The target is the regulatory protein BlaI from Porphyromonadaceae.

Target sequence: MIQLTEQEEEIMRLVWSVKEPFTVRDVLWKLPTPQLPYTTLASIVKNIESKGYLSSVLNGKTREYKVLISRNQYMKASIRRLVQNYFQGSYSNLVQQFAQEEYLSPKELQELIDLIEEGKK

Starting binder sequence: DEEFDRLMKKQAKAFKEQAKRTLKKSKSKEAKRYVKFLYELAKLFASLIGDKELLEEVKEDEAEAEAQ

Backbone model:
Amino acid sequence: MIQLTEQEEEIMRLVWSVKEPFTVRDVLWKLPTPQLPYTTLASIVKNIESKGYLSSVLNGKTREYKVLISRNQYMKASIRRLVQNYFQGSYSNLVQQFAQEEYLSPKELQELIDLIEEGKK
Amino acid sequence: DEEFDRLMKKQAKAFKEQAKRTLKKSKSKEAKRYVKFLYELAKLFASLIGDKELLEEVKEDEAEAEAQ
Repeated sequence: MIQLTEQEEEIMRLVWSVKEPFTVRDVLWKLPTPQLPYTTLASIVKNIESKGYLSSVLNGKTREYKVLISRNQYMKASIRRLVQNYFQGSYSNLVQQFAQEEYLSPKELQELIDLIEEGKK
Repeated sequence: DEEFDRLMKKQAKAFKEQAKRTLKKSKSKEAKRYVKFLYELAKLFASLIGDKELLEEVKEDEAEAEAQ
């Protein structure tokens, strides 16, 4: 999975909050003030599509987008990458450390693991 | 989505606080690696819900931890 830039992630977060299919204008409505120019936003959305996170079709003059990678799928992949980087991909070691530190109950740790594994959504 | 945001915010804060507690107890190589991992998770979760204030808090705590 190709990683998003920080700006692309900010835009993608807004994308996950709109109903699909969506347009660049739908995302523009969600931008905080001061807003990016429309053409700048359109370019960012096109780059996100080129990275495999979105698909689109032309409907008349308007390009309509659909999400290919859900927020949950992105989160799961990002956590997996972090576990790989810091623990060489060993989820059992991660679970052991969380349980030993007791900041999450065993039930909450299992829910986090389940969330990681549900990235298919 | 509101439930997702609430859970992610709770977890990001928990990761941030656990990182501080861990570093307070130990300066070992393993503890420092775990602390770095926790700050990365907190940043990820804060970013995914768009909580810029929390993201900056995590970044400030991370910088302070690295100065130790």

Every structure and binding effect described here is the product of computation, and none has been measured.

What happens when the binder's K36, which rests against the target's Y86, is swapped from K to M? The variant scores level with the parent, the best design so far, and the swap is dropped. M36 meets the same tyrosine, which suggests that this contact needs no positive charge.

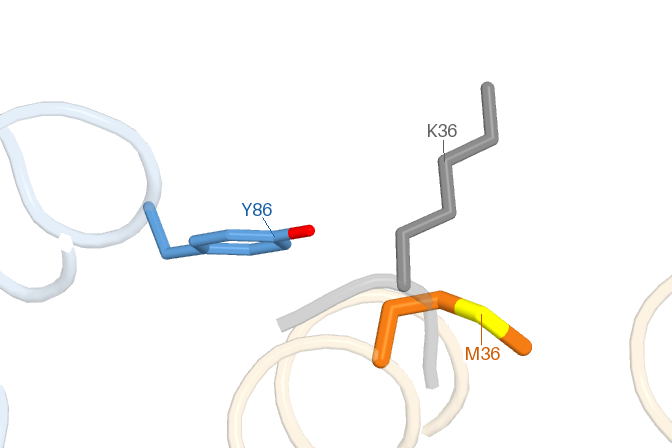
K to M at position 36 beside the target's Y86, with the old side chain gray, the new one orange and target residues blue. These views use one predicted model apiece and draw its polar contacts as dashes; a bond that most other predictions lack is treated as absent in the text.

What comes of pairing Q to I at position 11, which has no steady contact, with Y to K at position 34, which lies against the target's Q97 and F98? The predicted effect is strongly negative, and the complex can no longer be modelled reliably. Trading an aromatic ring for a charge beside F98 may be costly, but the two swaps cannot be judged separately.

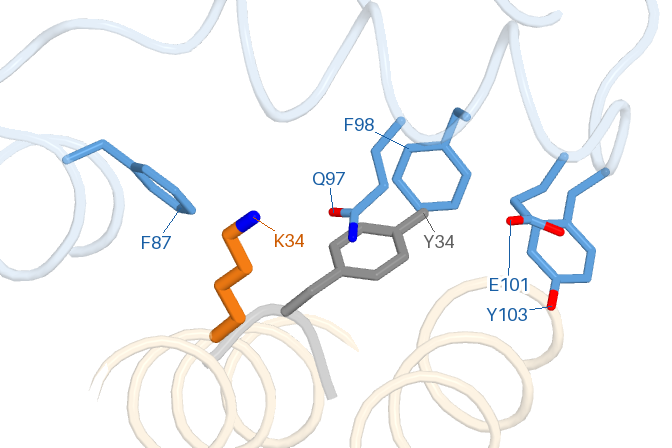
Y to K at position 34, with the target's F87, Q97, F98, E101 and Y103.

How does the binder fare with K to R at position 36, against the target's Y86, plus G to N at position 50, a loop residue that grazes the target's R13? It scores below the parent. Both new residues keep the old contacts, but the binder's L48 loses the target's W16. Replacing a flexible glycine may disturb the nearby end of helix 2, though the arginine could also be responsible.

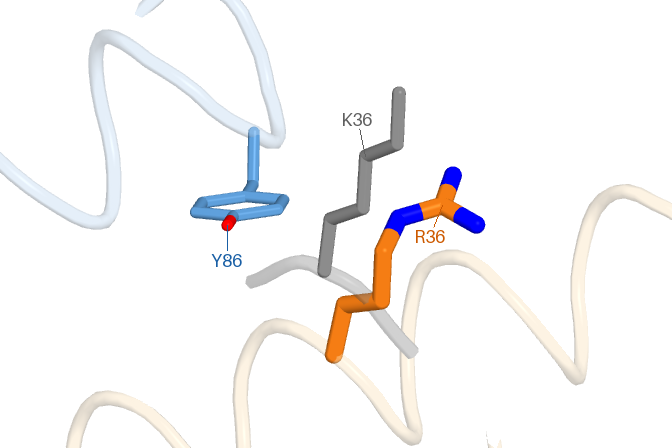
K to R at position 36, next to the target's Y86.

What about M to R at position 8, which only brushes the target's M75, together with R to K at position 33, which touches the target's Y86 and hydrogen-bonds to its backbone? Predicted affinity is higher, and both swaps enter the parent. K33 preserves the contacts with Y86, while R8 settles against M75. That fuller contact may help, although this step cannot divide the credit.

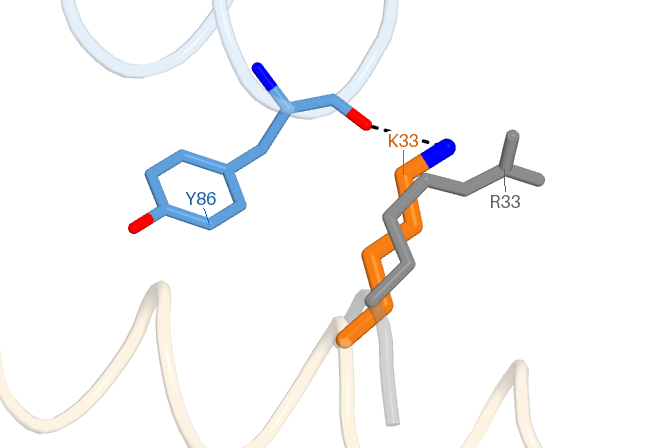
R to K at position 33, with the target's Y86.

In this parent, what does K to M at position 36 do, where the lysine still leans on the target's Y86? The predicted effect is again neutral, and K36 stays. Methionine keeps the contact, so a long, flexible chain appears to be enough beside this ring.

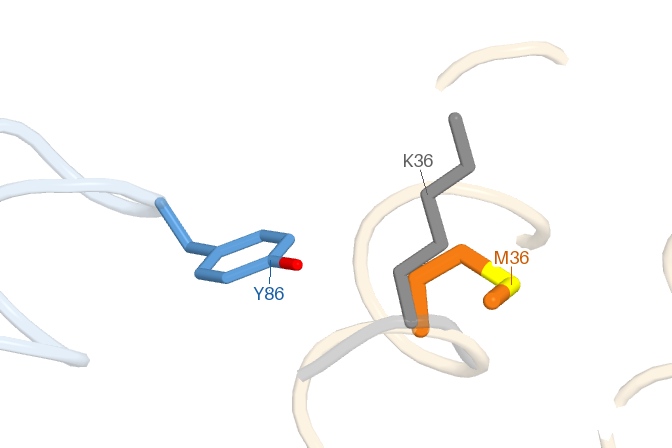
K to M at position 36, shown with the target's Y86.

The binder's E40 reaches the target's L82 and Y86, so how does E to V at position 40 turn out? The swap is computed to be unfavorable. V40 retains L82 but loses Y86. Valine is shorter and, being branched near the backbone, less suited to a helix, and either property could explain the decline.

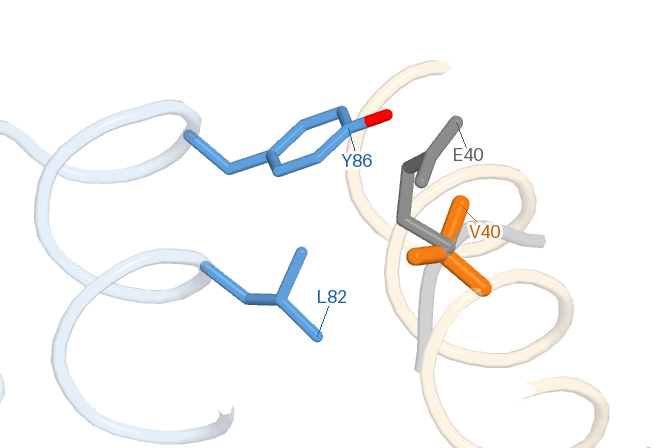
E to V at position 40, near the target's L82 and Y86.

What follows from Q to V at position 18, where the glutamine touches the target's Y103 and hydrogen-bonds to the backbone of its E102? Predicted affinity is about the same, so the parent keeps Q18. V18 meets the target's F98 and Y103, and the binder's F15 picks up the target's L112. The added nonpolar contact may just offset the lost hydrogen bond.

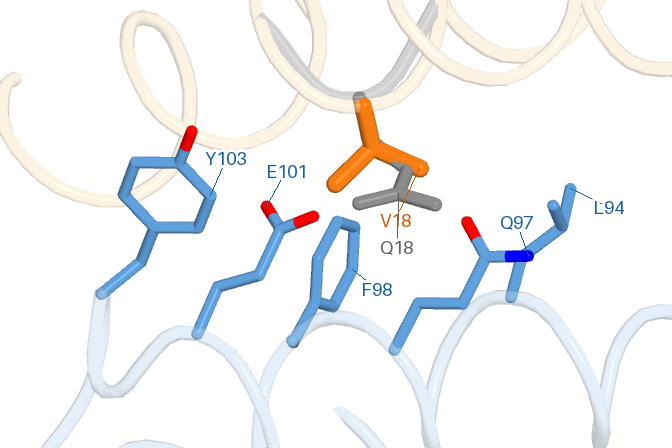
Q to V at position 18, with the old binder overlaid on the new pose and the target's L94, Q97, F98, E101 and Y103 drawn.

And F to I at position 15, whose ring sits against the target's L104? This variant is expected to be a stronger binder and becomes the parent. I15 contacts the target's F98 and L112, leaving L104 to the binder's A14. The binder's D1 and K10 also gain salt bridges to the target's R71 and E108, respectively. A smaller hydrophobic side chain probably lets helix 1 seat better along this surface.

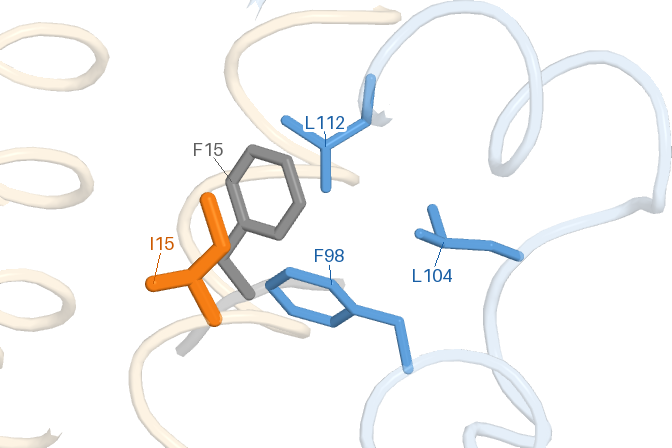
F to I at position 15, among the target's F98, L104 and L112.

What is the effect of L to Y at position 44, where the leucine lies against the target's S78? The design scores far below the parent. Y44 hydrogen-bonds to S78 and reaches the target's M75, and helix 1 gains contacts with the target's Y103. However, the binder's D1, Q11 and A14 lose their links to R71, E111 and L104, respectively. The bulky ring may make its local gains by displacing the other helix.

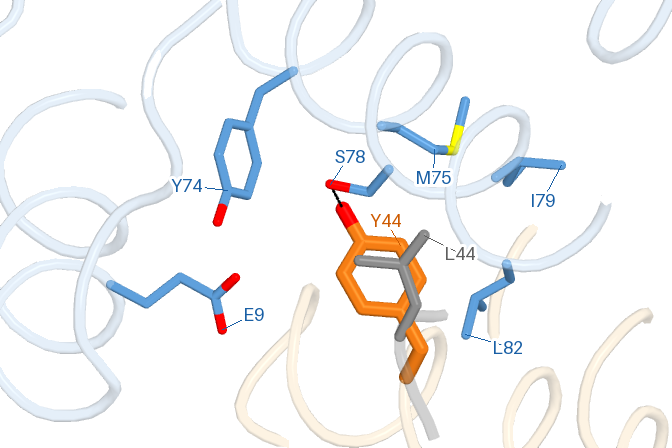
L to Y at position 44, with the target's E9, Y74, M75, S78, I79 and L82.

The binder's Q18 now touches the target's Q97 and F98 and hydrogen-bonds to the Q97 backbone, so what does Q to V at position 18 do here? The predicted effect is positive, and the swap is carried forward. V18 fits against Q97, F98 and E101. The binder also gains contacts with the target's L104, Q88 and I116, while loosening its hold on Y86. This swap was neutral before I15 arrived, so the isoleucine probably positions helix 1 where a compact nonpolar residue is useful.

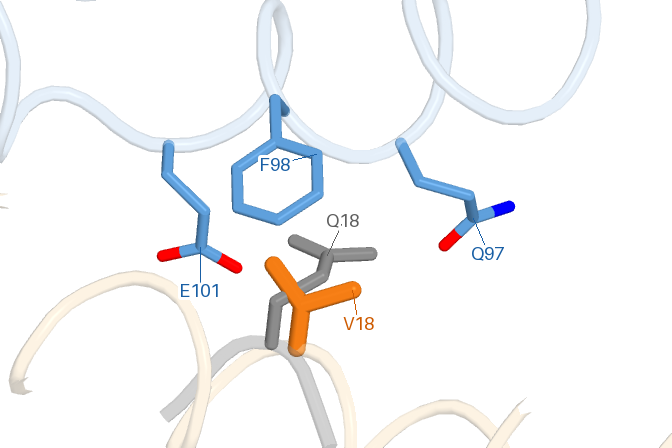
Q to V at position 18, against the target's Q97, F98 and E101.

What does Q to D at position 11 bring, given that the glutamine now touches the target's L104 and L112 and hydrogen-bonds to its E111 and the backbone of its E108? Predicted affinity is much lower. D11 gives up those interactions and puts a negative charge close to E111, while the binder's R6 and L7 lose contact with the same acidic patch. Repulsion probably compounds the loss of glutamine's hydrogen bonds.

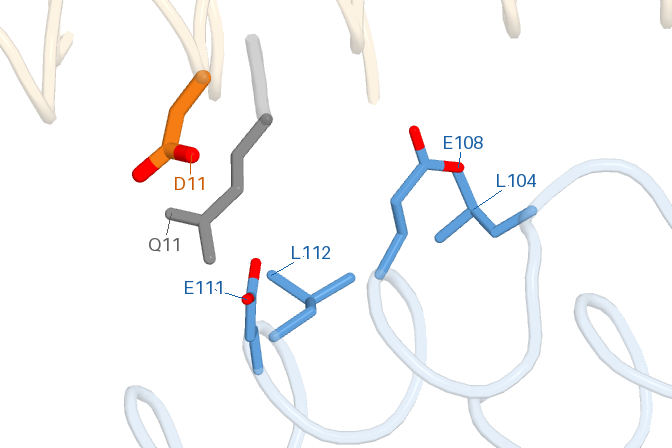
Q to D at position 11, with the target's L104, E108, E111 and L112.

How does the design respond to L to K at position 41, which contacts the target's I79, L82 and I116, combined with L to D at position 48, which contacts its Y74 and M75? The pair is computed to be highly unfavorable, and no dependable binding arrangement emerges. Both swaps put charges against largely nonpolar surfaces, where shedding water is costly, though either could account for most of the effect.

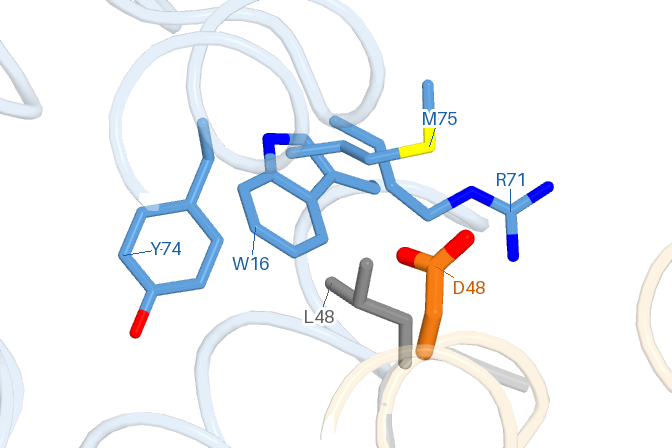
L to D at position 48, with the variant placed on the earlier design's pose and the target's W16, R71, Y74 and M75 drawn.

What about R to N at position 8, where the arginine lies along the target's M75 and now forms a salt bridge with its E111? The variant is expected to be a much weaker binder. N8 hardly reaches M75 and has no salt bridge, and the binder's R6 and L7 again lose their acidic partners. Asparagine seems to lack both the length and the charge that this site favors.

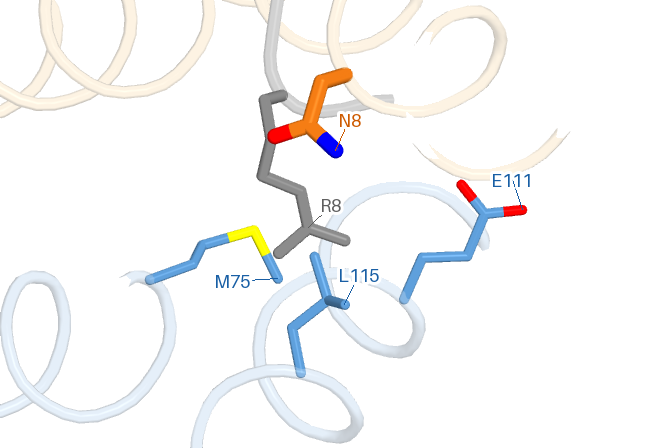
R to N at position 8, with the target's M75, E111 and L115.

Where does Q to G at position 11 lead, removing the side chain that sits among the target's L104, E108, E111 and L112? It scores far below the parent. G11 makes no lasting contact and the binder shifts, with its R21 pairing with E108 as R6 lets go. No charge is introduced here, so the glutamine itself appears to anchor the helix, although glycine may also make that helix less stable.

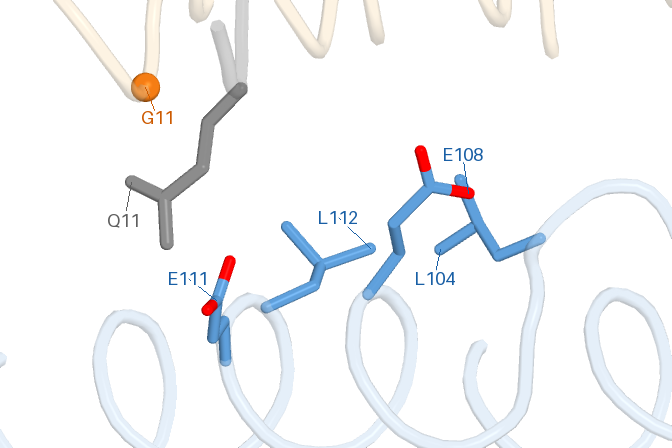
Q to G at position 11, surrounded by the target's L104, E108, E111 and L112.

What happens with R to M at position 8, restoring the starting residue where arginine contacts the target's M75 and E111? The predicted effect is large and negative. M8 still lies against M75, but the salt bridge to E111 disappears, along with contacts made by the binder's R6 and L7. Since a long neutral chain cannot stand in, arginine's charge probably matters in this parent.

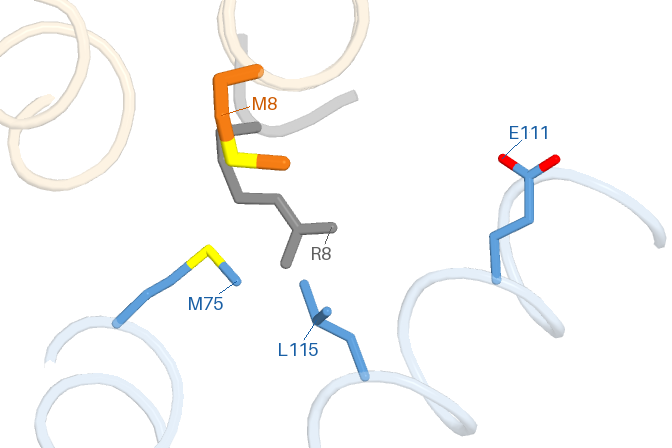
R to M at position 8, beside the target's M75, E111 and L115.

What results from T to D at position 22, which skims the target's Q97, along with Y to V at position 34, which now rests on its F87? Predicted affinity is far lower. D22 meets the target's Y103 and V34 keeps F87, but the binder moves and its R6 and R8 lose their salt bridges. The smaller side chain at 34 or the new charge at 22 could drive that movement.

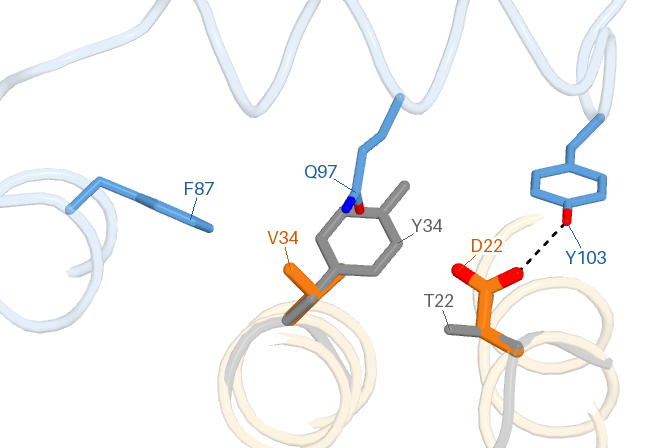
Y to V at position 34 and T to D at position 22, with the old binder overlaid on the new pose and the target's F87, Q97 and Y103 drawn.

How does E to L at position 30 fare, at a residue in only glancing contact with the target's Q88? It is computed to be unfavorable. L30 just brushes the target's Q97, and the binder regains contacts with Y86 while its R6 and L7 lose theirs. The local contacts offer no clear explanation.

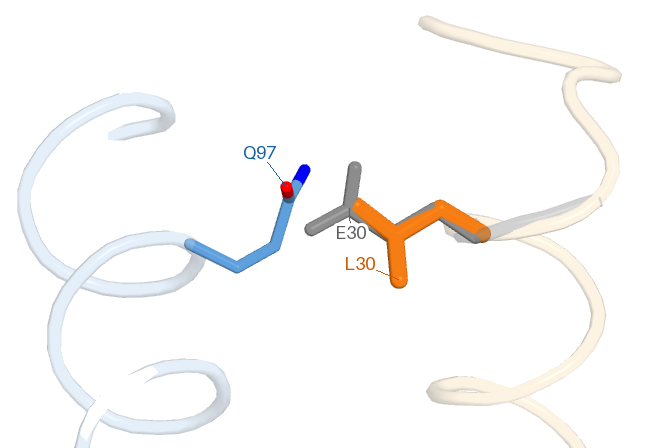
E to L at position 30 near the target's Q97, with the old binder superimposed on the new pose.

What comes of Q to M at position 11, amid the target's L104, E108, E111 and L112, together with L to Q at position 48, against its Y74 and M75? The design is expected to be a far weaker binder. M11 touches the target's E111, L112 and L115 but makes none of glutamine's hydrogen bonds. Q48 hydrogen-bonds to the M75 backbone yet loses Y74, and the binder's R6 and R8 salt bridges break. Each swap plausibly mismatches the polarity of its site, but their shares are unknown.

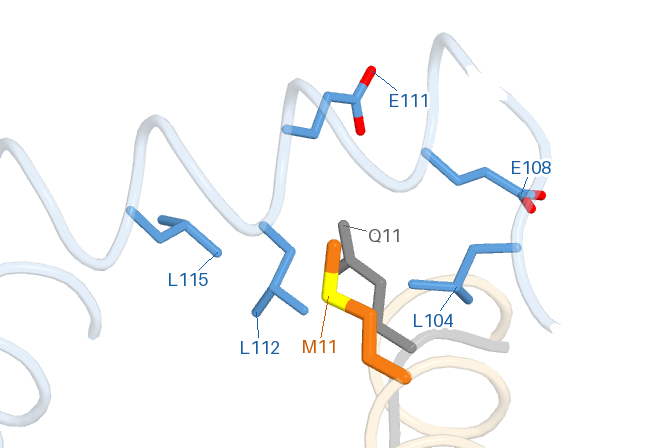
Q to M at position 11, with the target's L104, E108, E111, L112 and L115.

Which design comes out best overall? It carries M to R at position 8, F to I at position 15, Q to V at position 18 and R to K at position 33. It scores far above the starting binder, and its interface is predicted with confidence.

Final binder sequence: DEEFDRLRKKQAKAIKEVAKRTLKKSKSKEAKKYVKFLYELAKLFASLIGDKELLEEVKEDEAEAEAQ

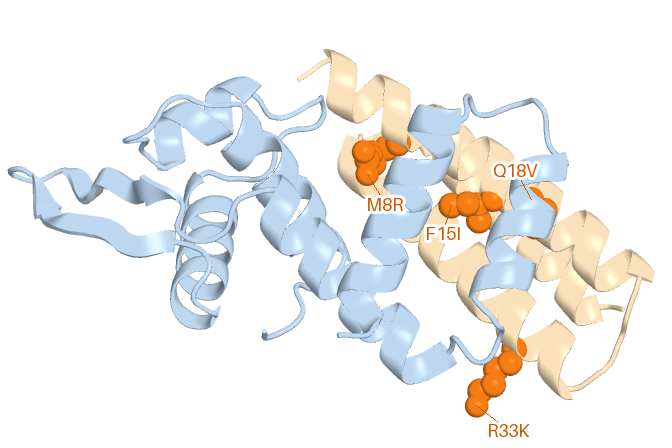
The whole final complex, with the target pale blue, the binder pale orange and the side chains that differ from the start as orange spheres.

So what does this target want from a binder? On helix 1, the predictions favor arginine at position 8 and glutamine at position 11, facing the target's acidic E108 and E111, with the binder's R6 and K10 adding salt bridges. Further along, they favor compact hydrophobic residues near the target's F98: isoleucine at 15 and, with that in place, valine at 18.

On helix 2, the binder's F37, L41, F45 and L48 cover the target's largely nonpolar surface around Y74, M75, I79 and L82. They look best left hydrophobic, though F37 and F45 are untested and the other two change only in paired swaps. The predictions prefer leucine to tyrosine at 44 and glutamate to valine at 40, while 36 accepts lysine or methionine. They discourage a neutral residue at 8, an acid or glycine at 11 and, less certainly, replacing Y34. Above all, they favor keeping helix 1 seated on E108 and E111, since variants that slip there score lower even when they gain contacts elsewhere.